User: The target is an ATP-binding protein from Pseudonocardiaceae, possibly a single domain of it: MSEPRPALVLHITGTSHPLHVALAPQEAEALRESLTELLGSGVAKAVATADGGHFFVNFAHVATAHIEQTRSDTHAYGAPSRGTGFSG

The starting binder is a nanobody: QVQLVESGGGLVQPGGSLRLSCAASGFKFSSFAMNWVRQPPGKGLEWVSGISSDGSLRTYADSVEGRFTIIRDNDKKMVYLQMTSLKTEDTAVYYCAKDLFAFGLGAFPLSGLASEGQGTQVTVSS

A model of the two together, with the target as the first chain:
Amino acid sequence: MSEPRPALVLHITGTSHPLHVALAPQEAEALRESLTELLGSGVAKAVATADGGHFFVNFAHVATAHIEQTRSDTHAYGAPSRGTGFSG
Amino acid sequence: QVQLVESGGGLVQPGGSLRLSCAASGFKFSSFAMNWVRQPPGKGLEWVSGISSDGSLRTYADSVEGRFTIIRDNDKKMVYLQMTSLKTEDTAVYYCAKDLFAFGLGAFPLSGLASEGQGTQVTVSS
């Protein structure tokens, strides 16, 4: 179990299970400010993930979204490795 | 209210240089990526360059890479575009645009990048 990290939780229209996206900290900061506008505008954009990558979301098809802190980032898209790779 | 004021444009010869400035207010400037977009005569908006909220990632359209440099100063709430080796094809009105994201990654559709300013005219002609 790692330290708690921000995750973007998305309910896609027409699906039964939410997607969890592990967020880069700066992206979480920006999204807390922008999420209402993103949902209203319906743009497709890349979300910066905690592992340094990105996850493309079409916000036109997102029914609900929120940001939560979680230690359970197994199977979250963009979560960093659990210490099995190189350490820096 | 988001306000973006572009300046620094002008008339230059091919091969010349200019530095564009954008003064930002009305939002938490340091939380968002910033972009330059341009509108050539008779054409639609074209993305030029972007810079992440903390300046750690800078991206460029293929047509300007190696010639333009995007810079930000979070203390002064300024973004700049240093242009060198200018070509006639760079003639356009240049706008700065606030992103909704911290990194603003890649060449995205411009539908989410709205200009709030009047822009600044760059004219490159011999």

Where do they meet?

Reply: The site combines a helical stretch of the target, from Gln26 to Leu38, with strand residues including Ala44 to Ala48, His54 and Phe56. The nanobody reaches it mainly through its third hypervariable loop, around positions 99 to 105. Numbering runs sequentially along each chain, without an antibody scheme. All structures and outcomes here are computed, and none is measured in an experiment.

User: What does A102N do to the nanobody?

Reply: Binder Ala102 rests against target Gln26 and makes a backbone hydrogen bond to Glu27. With asparagine, predicted affinity falls, and the starting design remains the reference, the best so far on which each mutant is built. The mutant cannot be placed reliably. A larger, polar side chain may fit poorly so close to the helix.

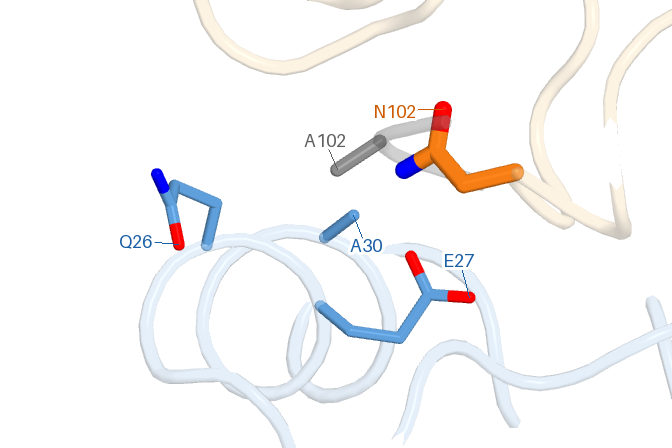
A102N laid onto the earlier pose, with the old side chain gray, the new one orange, and target Gln26, Glu27 and Ala30 blue. Dashes in these pictures mark polar contacts in a single prediction; the text counts only contacts that most of the models share.

User: And K28Y?

Reply: Binder Lys28 has no consistent partner on the target at this stage. Predicted affinity decreases, so lysine stays. No dependable binding arrangement emerges, and the contacts do not explain the loss.

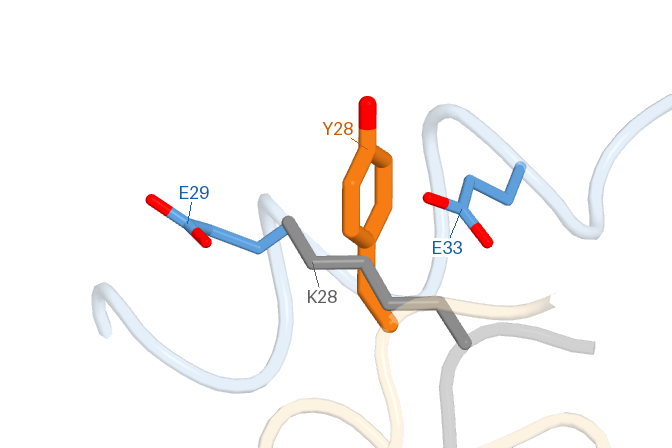
K28Y beside target Glu29 and Glu33.

User: What happens with L100G?

Reply: Binder Leu100 lies against target Ser34, Glu37 and Leu38, with a backbone hydrogen bond to Ser34. The change is predicted to be damaging and is dropped. The mutant's placement is uncertain, plausibly because glycine removes the packing side chain and loosens the loop.

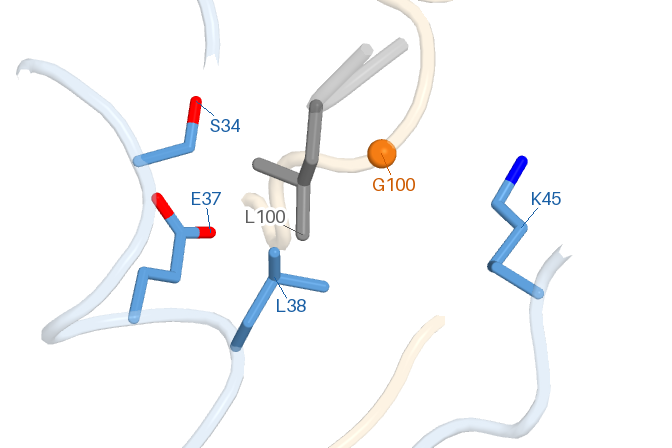
L100G laid onto the earlier pose, near target Ser34, Glu37, Leu38 and Lys45.

User: How does S31T fare?

Reply: Binder Ser31 only grazes target Glu29 and Ala30. Predicted affinity rises sharply, and this mutant becomes the reference. Thr31 packs against both residues and hydrogen-bonds to Glu29. Its extra methyl group probably fills space and helps orient the hydroxyl. Elsewhere, binder Lys28 gains a salt bridge to target Glu33, while binder Asp99 loses its bridge to target Lys45.

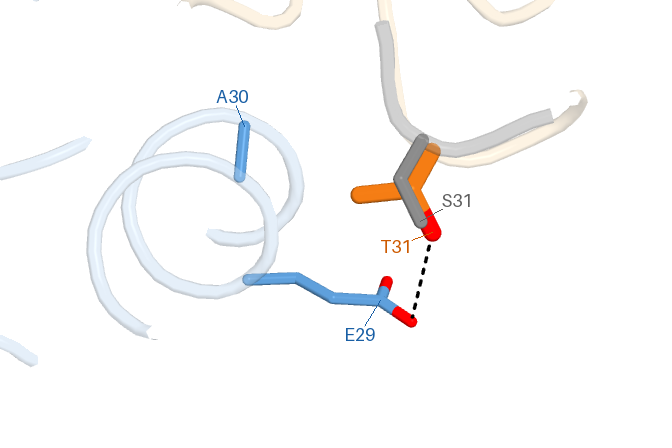
S31T with target Glu29 and Ala30.

User: What about F108N+L110G?

Reply: Binder Phe108 brushes target Lys45, and binder Leu110 makes no lasting contact. Predicted affinity increases, so both changes enter the reference. Asn108 makes a backbone hydrogen bond to target Lys45, which Gly110 lightly touches. Shedding bulky groups may let the loop settle closer, though neither change can be credited alone.

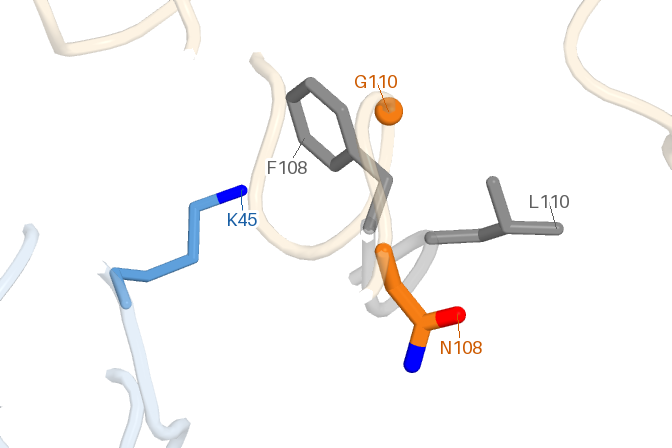
F108N+L110G near target Lys45.

User: What comes of S53T+G106L?

Reply: Binder Ser53 has marginal contact with target Gln26, as binder Gly106 does with target Ala46 and Phe56. Predicted affinity falls, and the reference stands. Thr53 still only skims Gln26, Leu106 finds no steady partner, and binder Phe101 loses its packing against target Val47. Leucine may distort the loop, but its effect cannot be separated from threonine's.

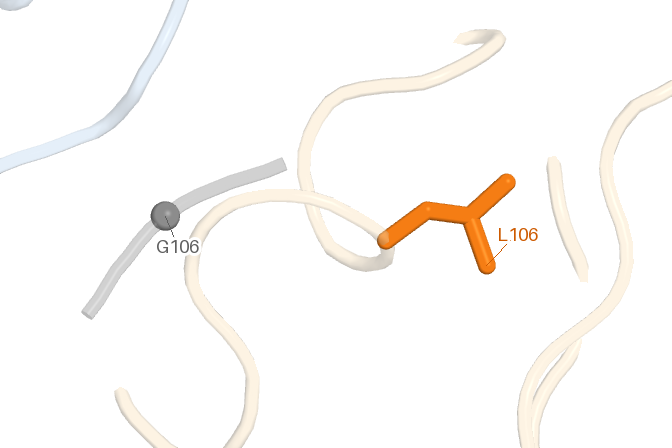
G106L with the old binder laid onto the new pose and no target residue close enough to draw.

User: And L100I?

Reply: Binder Leu100 still meets target Ser34, Glu37 and Leu38, with its backbone bond to Ser34. Predicted affinity decreases steeply, so leucine is kept. The mutant has no trustworthy pose. Isoleucine is just as large and hydrophobic but branches nearer the backbone, so this result and the glycine one suggest that leucine's shape matters.

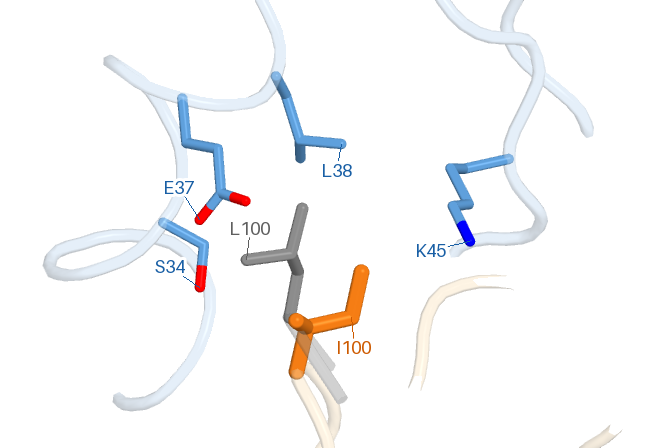
L100I with target Ser34, Glu37, Leu38 and Lys45.

User: What does F101Y do?

Reply: Binder Phe101 sits between the target's helix and strand, against Glu27, Leu31, Leu38, Lys45 and Val47. Tyrosine is predicted to be severely damaging and is not adopted. Its contacts cannot be assigned with confidence. The added hydroxyl probably crowds this largely hydrophobic pocket or is buried without a partner.

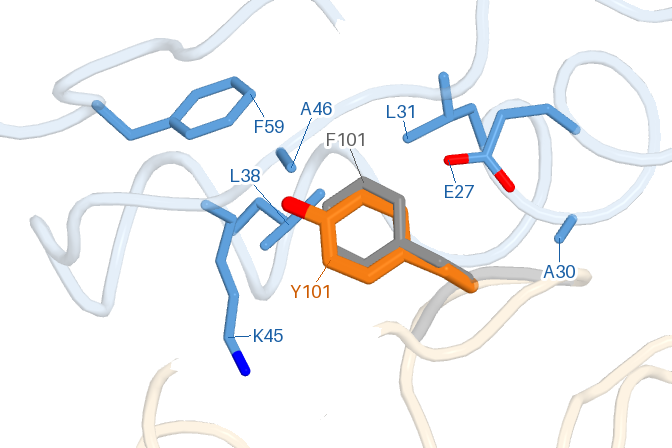
F101Y among target Glu27, Ala30, Leu31, Leu38, Lys45, Ala46 and Phe59.

User: And F101L?

Reply: This replaces the same ring in the same pocket. Predicted affinity rises, making this mutant the reference. Leu101 packs against target Glu27, Leu31, Lys45 and Val47, though not Leu38. Binder Asp99 regains its salt bridge to target Lys45, and binder Lys28 adds packing against target Glu33. A smaller nonpolar side chain may let the surrounding interface seat better.

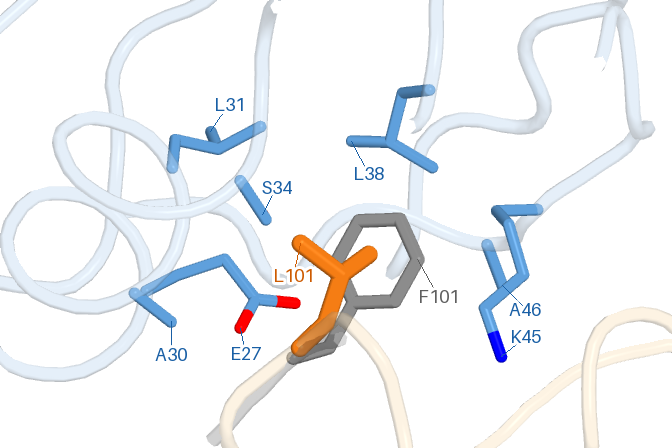
F101L among target Glu27, Ala30, Leu31, Ser34, Leu38, Lys45 and Ala46.

User: How about G106N?

Reply: Binder Gly106 just reaches target Ala46 and Phe56. Predicted affinity is essentially unchanged, and the reference keeps glycine. Asn106 hydrogen-bonds to the backbone of target Ala44 and Ala46 and packs against Lys45, Ala46 and Phe56. The cost of stripping water from the amide, or of giving up glycine's backbone freedom, may offset these contacts.

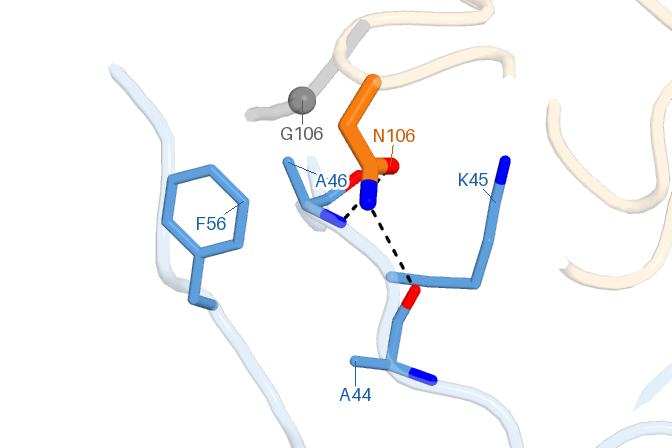
G106N with target Ala44, Lys45, Ala46 and Phe56.

User: What is the effect of D54E?

Reply: In the reference, binder Asp54 makes only glancing contact with target Gln26. The change is predicted to be tolerated, without gain, and is not carried forward. The longer Glu54 packs against Gln26 and hydrogen-bonds to it, but restraining a flexible side chain may cost as much as the bond returns.

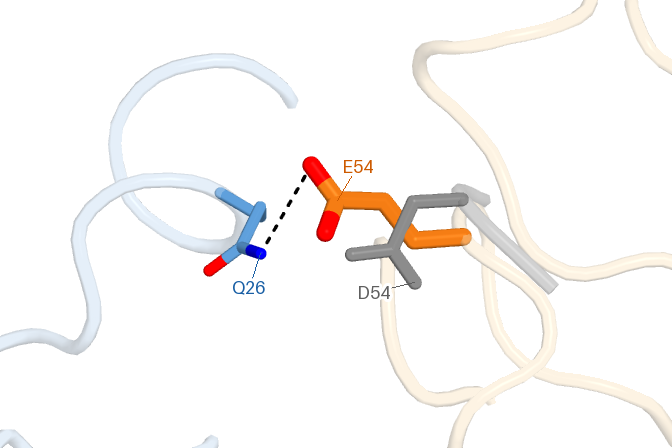
D54E beside target Gln26.

User: And F32M?

Reply: Binder Phe32 leans on target Ala30 and Glu33. Predicted affinity falls sharply, so phenylalanine stays. Met32 holds no stable contact and the nanobody shifts. Binder Thr31 loses its packing against target Glu29 and Ala30, as does binder Phe103 against target Glu27. The rigid ring seems to brace the binder on the helix.

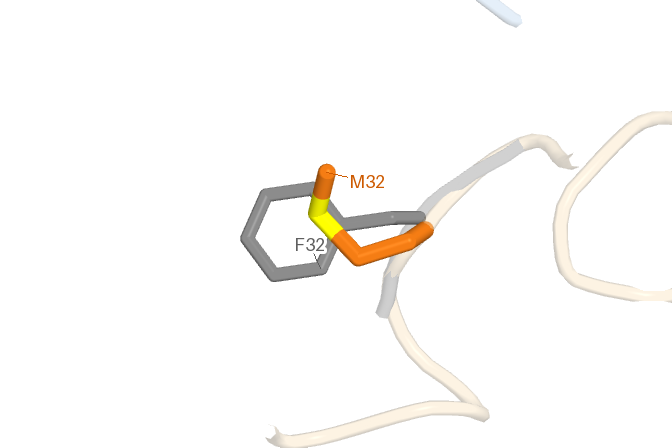
F32M with the old binder laid onto the new pose and no target residue close enough to draw.

User: What happens with L101H?

Reply: Binder Leu101 nestles among target Glu27, Leu31, Lys45 and Val47. A large decrease in predicted affinity follows, and the reference is retained. No convincing complex is modelled. As with tyrosine, a polar ring appears unsuited to a pocket that accepts phenylalanine and favors leucine.

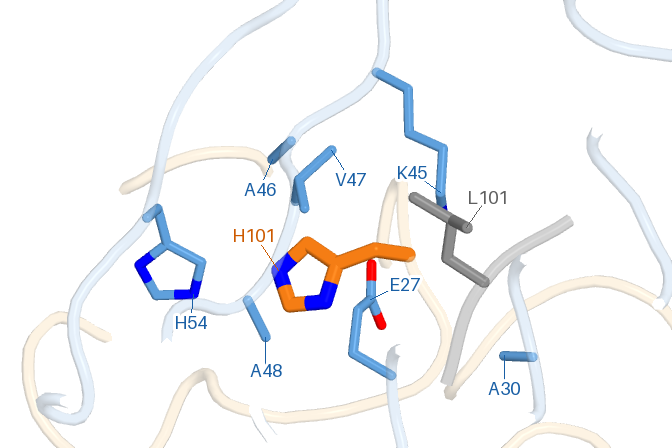
L101H with target Glu27, Ala30, Lys45, Ala46, Val47, Ala48 and His54.

User: How does S111A fare?

Reply: Binder Ser111 lightly touches target Ala44 and Lys45. Predicted affinity holds about level, and serine remains. Ala111 has no persistent contact, which suggests that the hydroxyl contributes little.

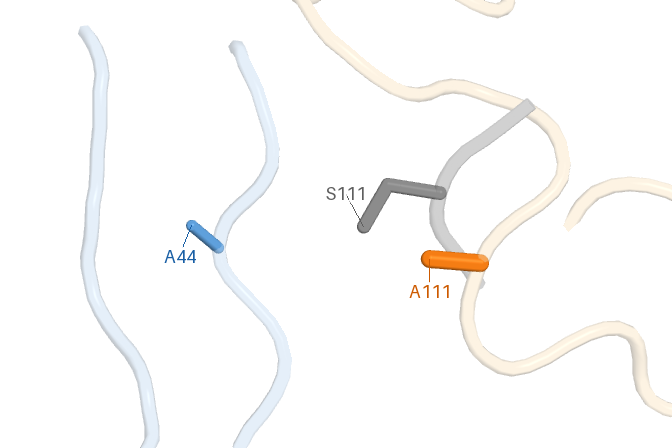
S111A near target Ala44.

User: What about T31Y+D99W?

Reply: Binder Thr31 packs against target Glu29 and Ala30 and hydrogen-bonds to Glu29, while binder Asp99 forms a salt bridge with target Lys45. The pair is predicted to be highly damaging and is discarded. The mutant cannot be positioned reliably. Large aromatic groups may crowd places suited to short polar ones, but either change or both could be responsible.

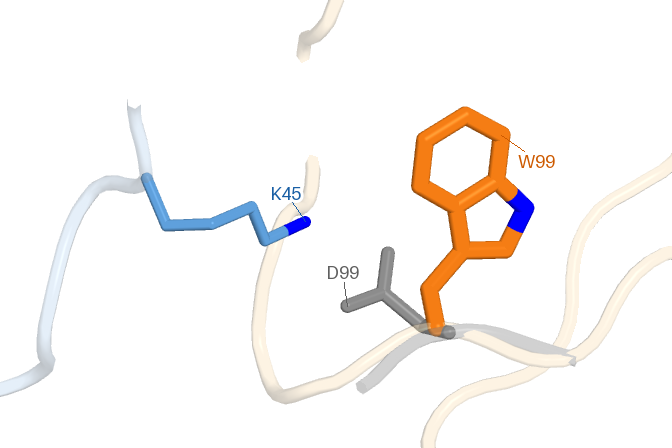
D99W laid onto the earlier pose, beside target Lys45.

User: And F32I?

Reply: The ring of binder Phe32 covers target Ala30 and Glu33. With isoleucine, predicted affinity falls a long way, leaving the reference as it is. The binding arrangement is uncertain. Taken with methionine, this suggests that hydrophobicity alone cannot replace a broad, flat ring here.

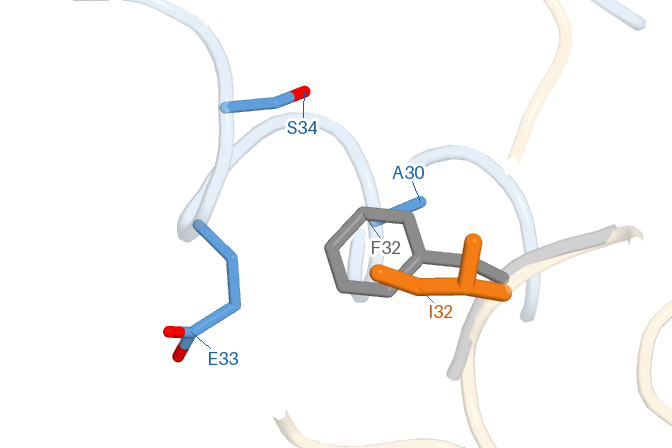
F32I laid onto the earlier pose, near target Ala30, Glu33 and Ser34.

User: What does D99Q+A107V do?

Reply: Binder Asp99 pairs with target Lys45, while binder Ala107 has no regular partner. Predicted affinity decreases greatly, and neither change is kept. There is no reliable pose to inspect. Losing the charge may matter, yet S31T is predicted to be advantageous despite losing that salt bridge, so altered loop shape from either change is also plausible.

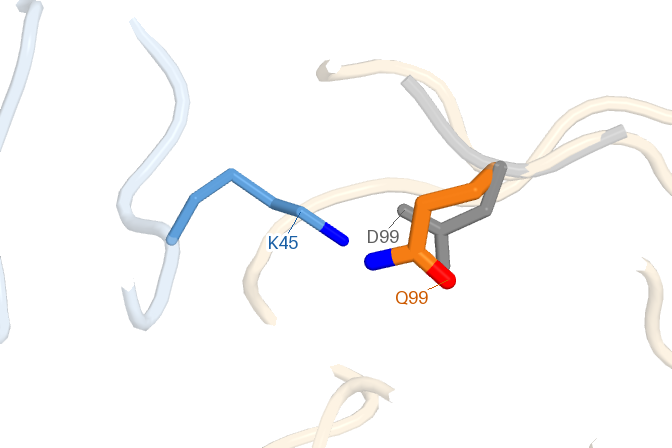
D99Q laid onto the earlier pose, beside target Lys45.

User: How about K28N+F103L?

Reply: Binder Lys28 packs against target Glu33 and forms a salt bridge with it, and binder Phe103 touches target Ala24, Gln26, Glu27 and Ala48. Predicted affinity hardly moves, so the reference stays. Asn28 hydrogen-bonds to target Glu29, and Leu103 lies against target Ala46, Ala48 and His54. Binder Leu101 trades target Val47 for Ala30 and Leu38, binder Leu105 gains target Phe56, and binder Ala102 stops packing against target Gln26. The gains and losses apparently balance.

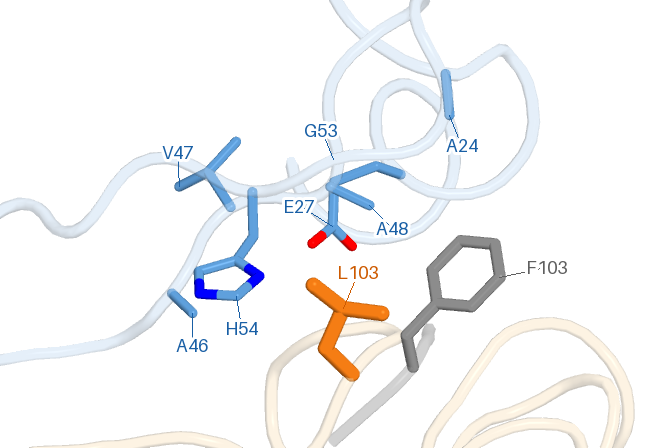
F103L with target Ala24, Glu27, Ala46, Val47, Ala48, Gly53 and His54.

User: Which design is best overall?

Reply: It carries S31T+F101L+F108N+L110G, with a confidently modelled interface and predicted affinity far above the start. Its sequence is: QVQLVESGGGLVQPGGSLRLSCAASGFKFSTFAMNWVRQPPGKGLEWVSGISSDGSLRTYADSVEGRFTIIRDNDKKMVYLQMTSLKTEDTAVYYCAKDLLAFGLGANPGSGLASEGQGTQVTVSS

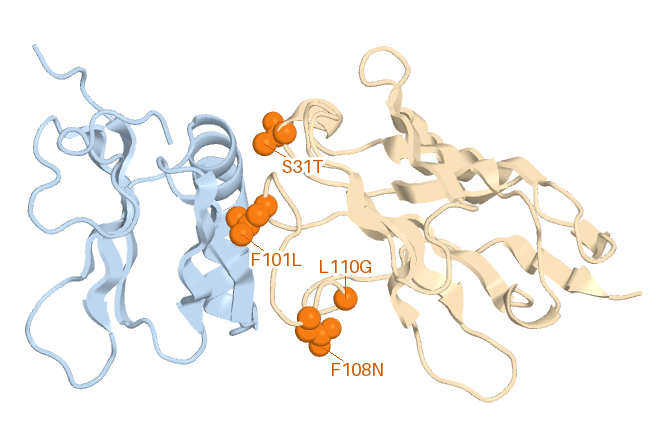
The final complex, with the target pale blue, the binder pale orange, and side chains that differ from the start as orange spheres.

User: What does this target want from a binder?

Reply: The predictions favor a closely fitted nonpolar core. Binder Leu101 fills the pocket by target Leu31 and Val47, binder Leu100 lies along target Ser34, Glu37 and Leu38, and binder Phe32 sets an aromatic ring against target Ala30 and Glu33.

Around that core, they favor threonine at binder position 31, bonding to target Glu29, and a small residue at 102, against the helix. Binder Asn108 and Gly110 are favored as a pair. Binder Lys28 and Asp99 complement target Glu33 and Lys45, though neither salt bridge is shown to be essential. There is some latitude at binder positions 54, 106 and 111, and at 28 and 103 together, but added contacts do not necessarily raise predicted affinity.

The predictions argue against polar rings at binder position 101, glycine or isoleucine at 100, aliphatic replacements at 32, asparagine at 102 and tyrosine at 28. Bulky groups at 31, leucine at 106 and replacements for Asp99 also warrant caution, although that evidence comes only from paired changes.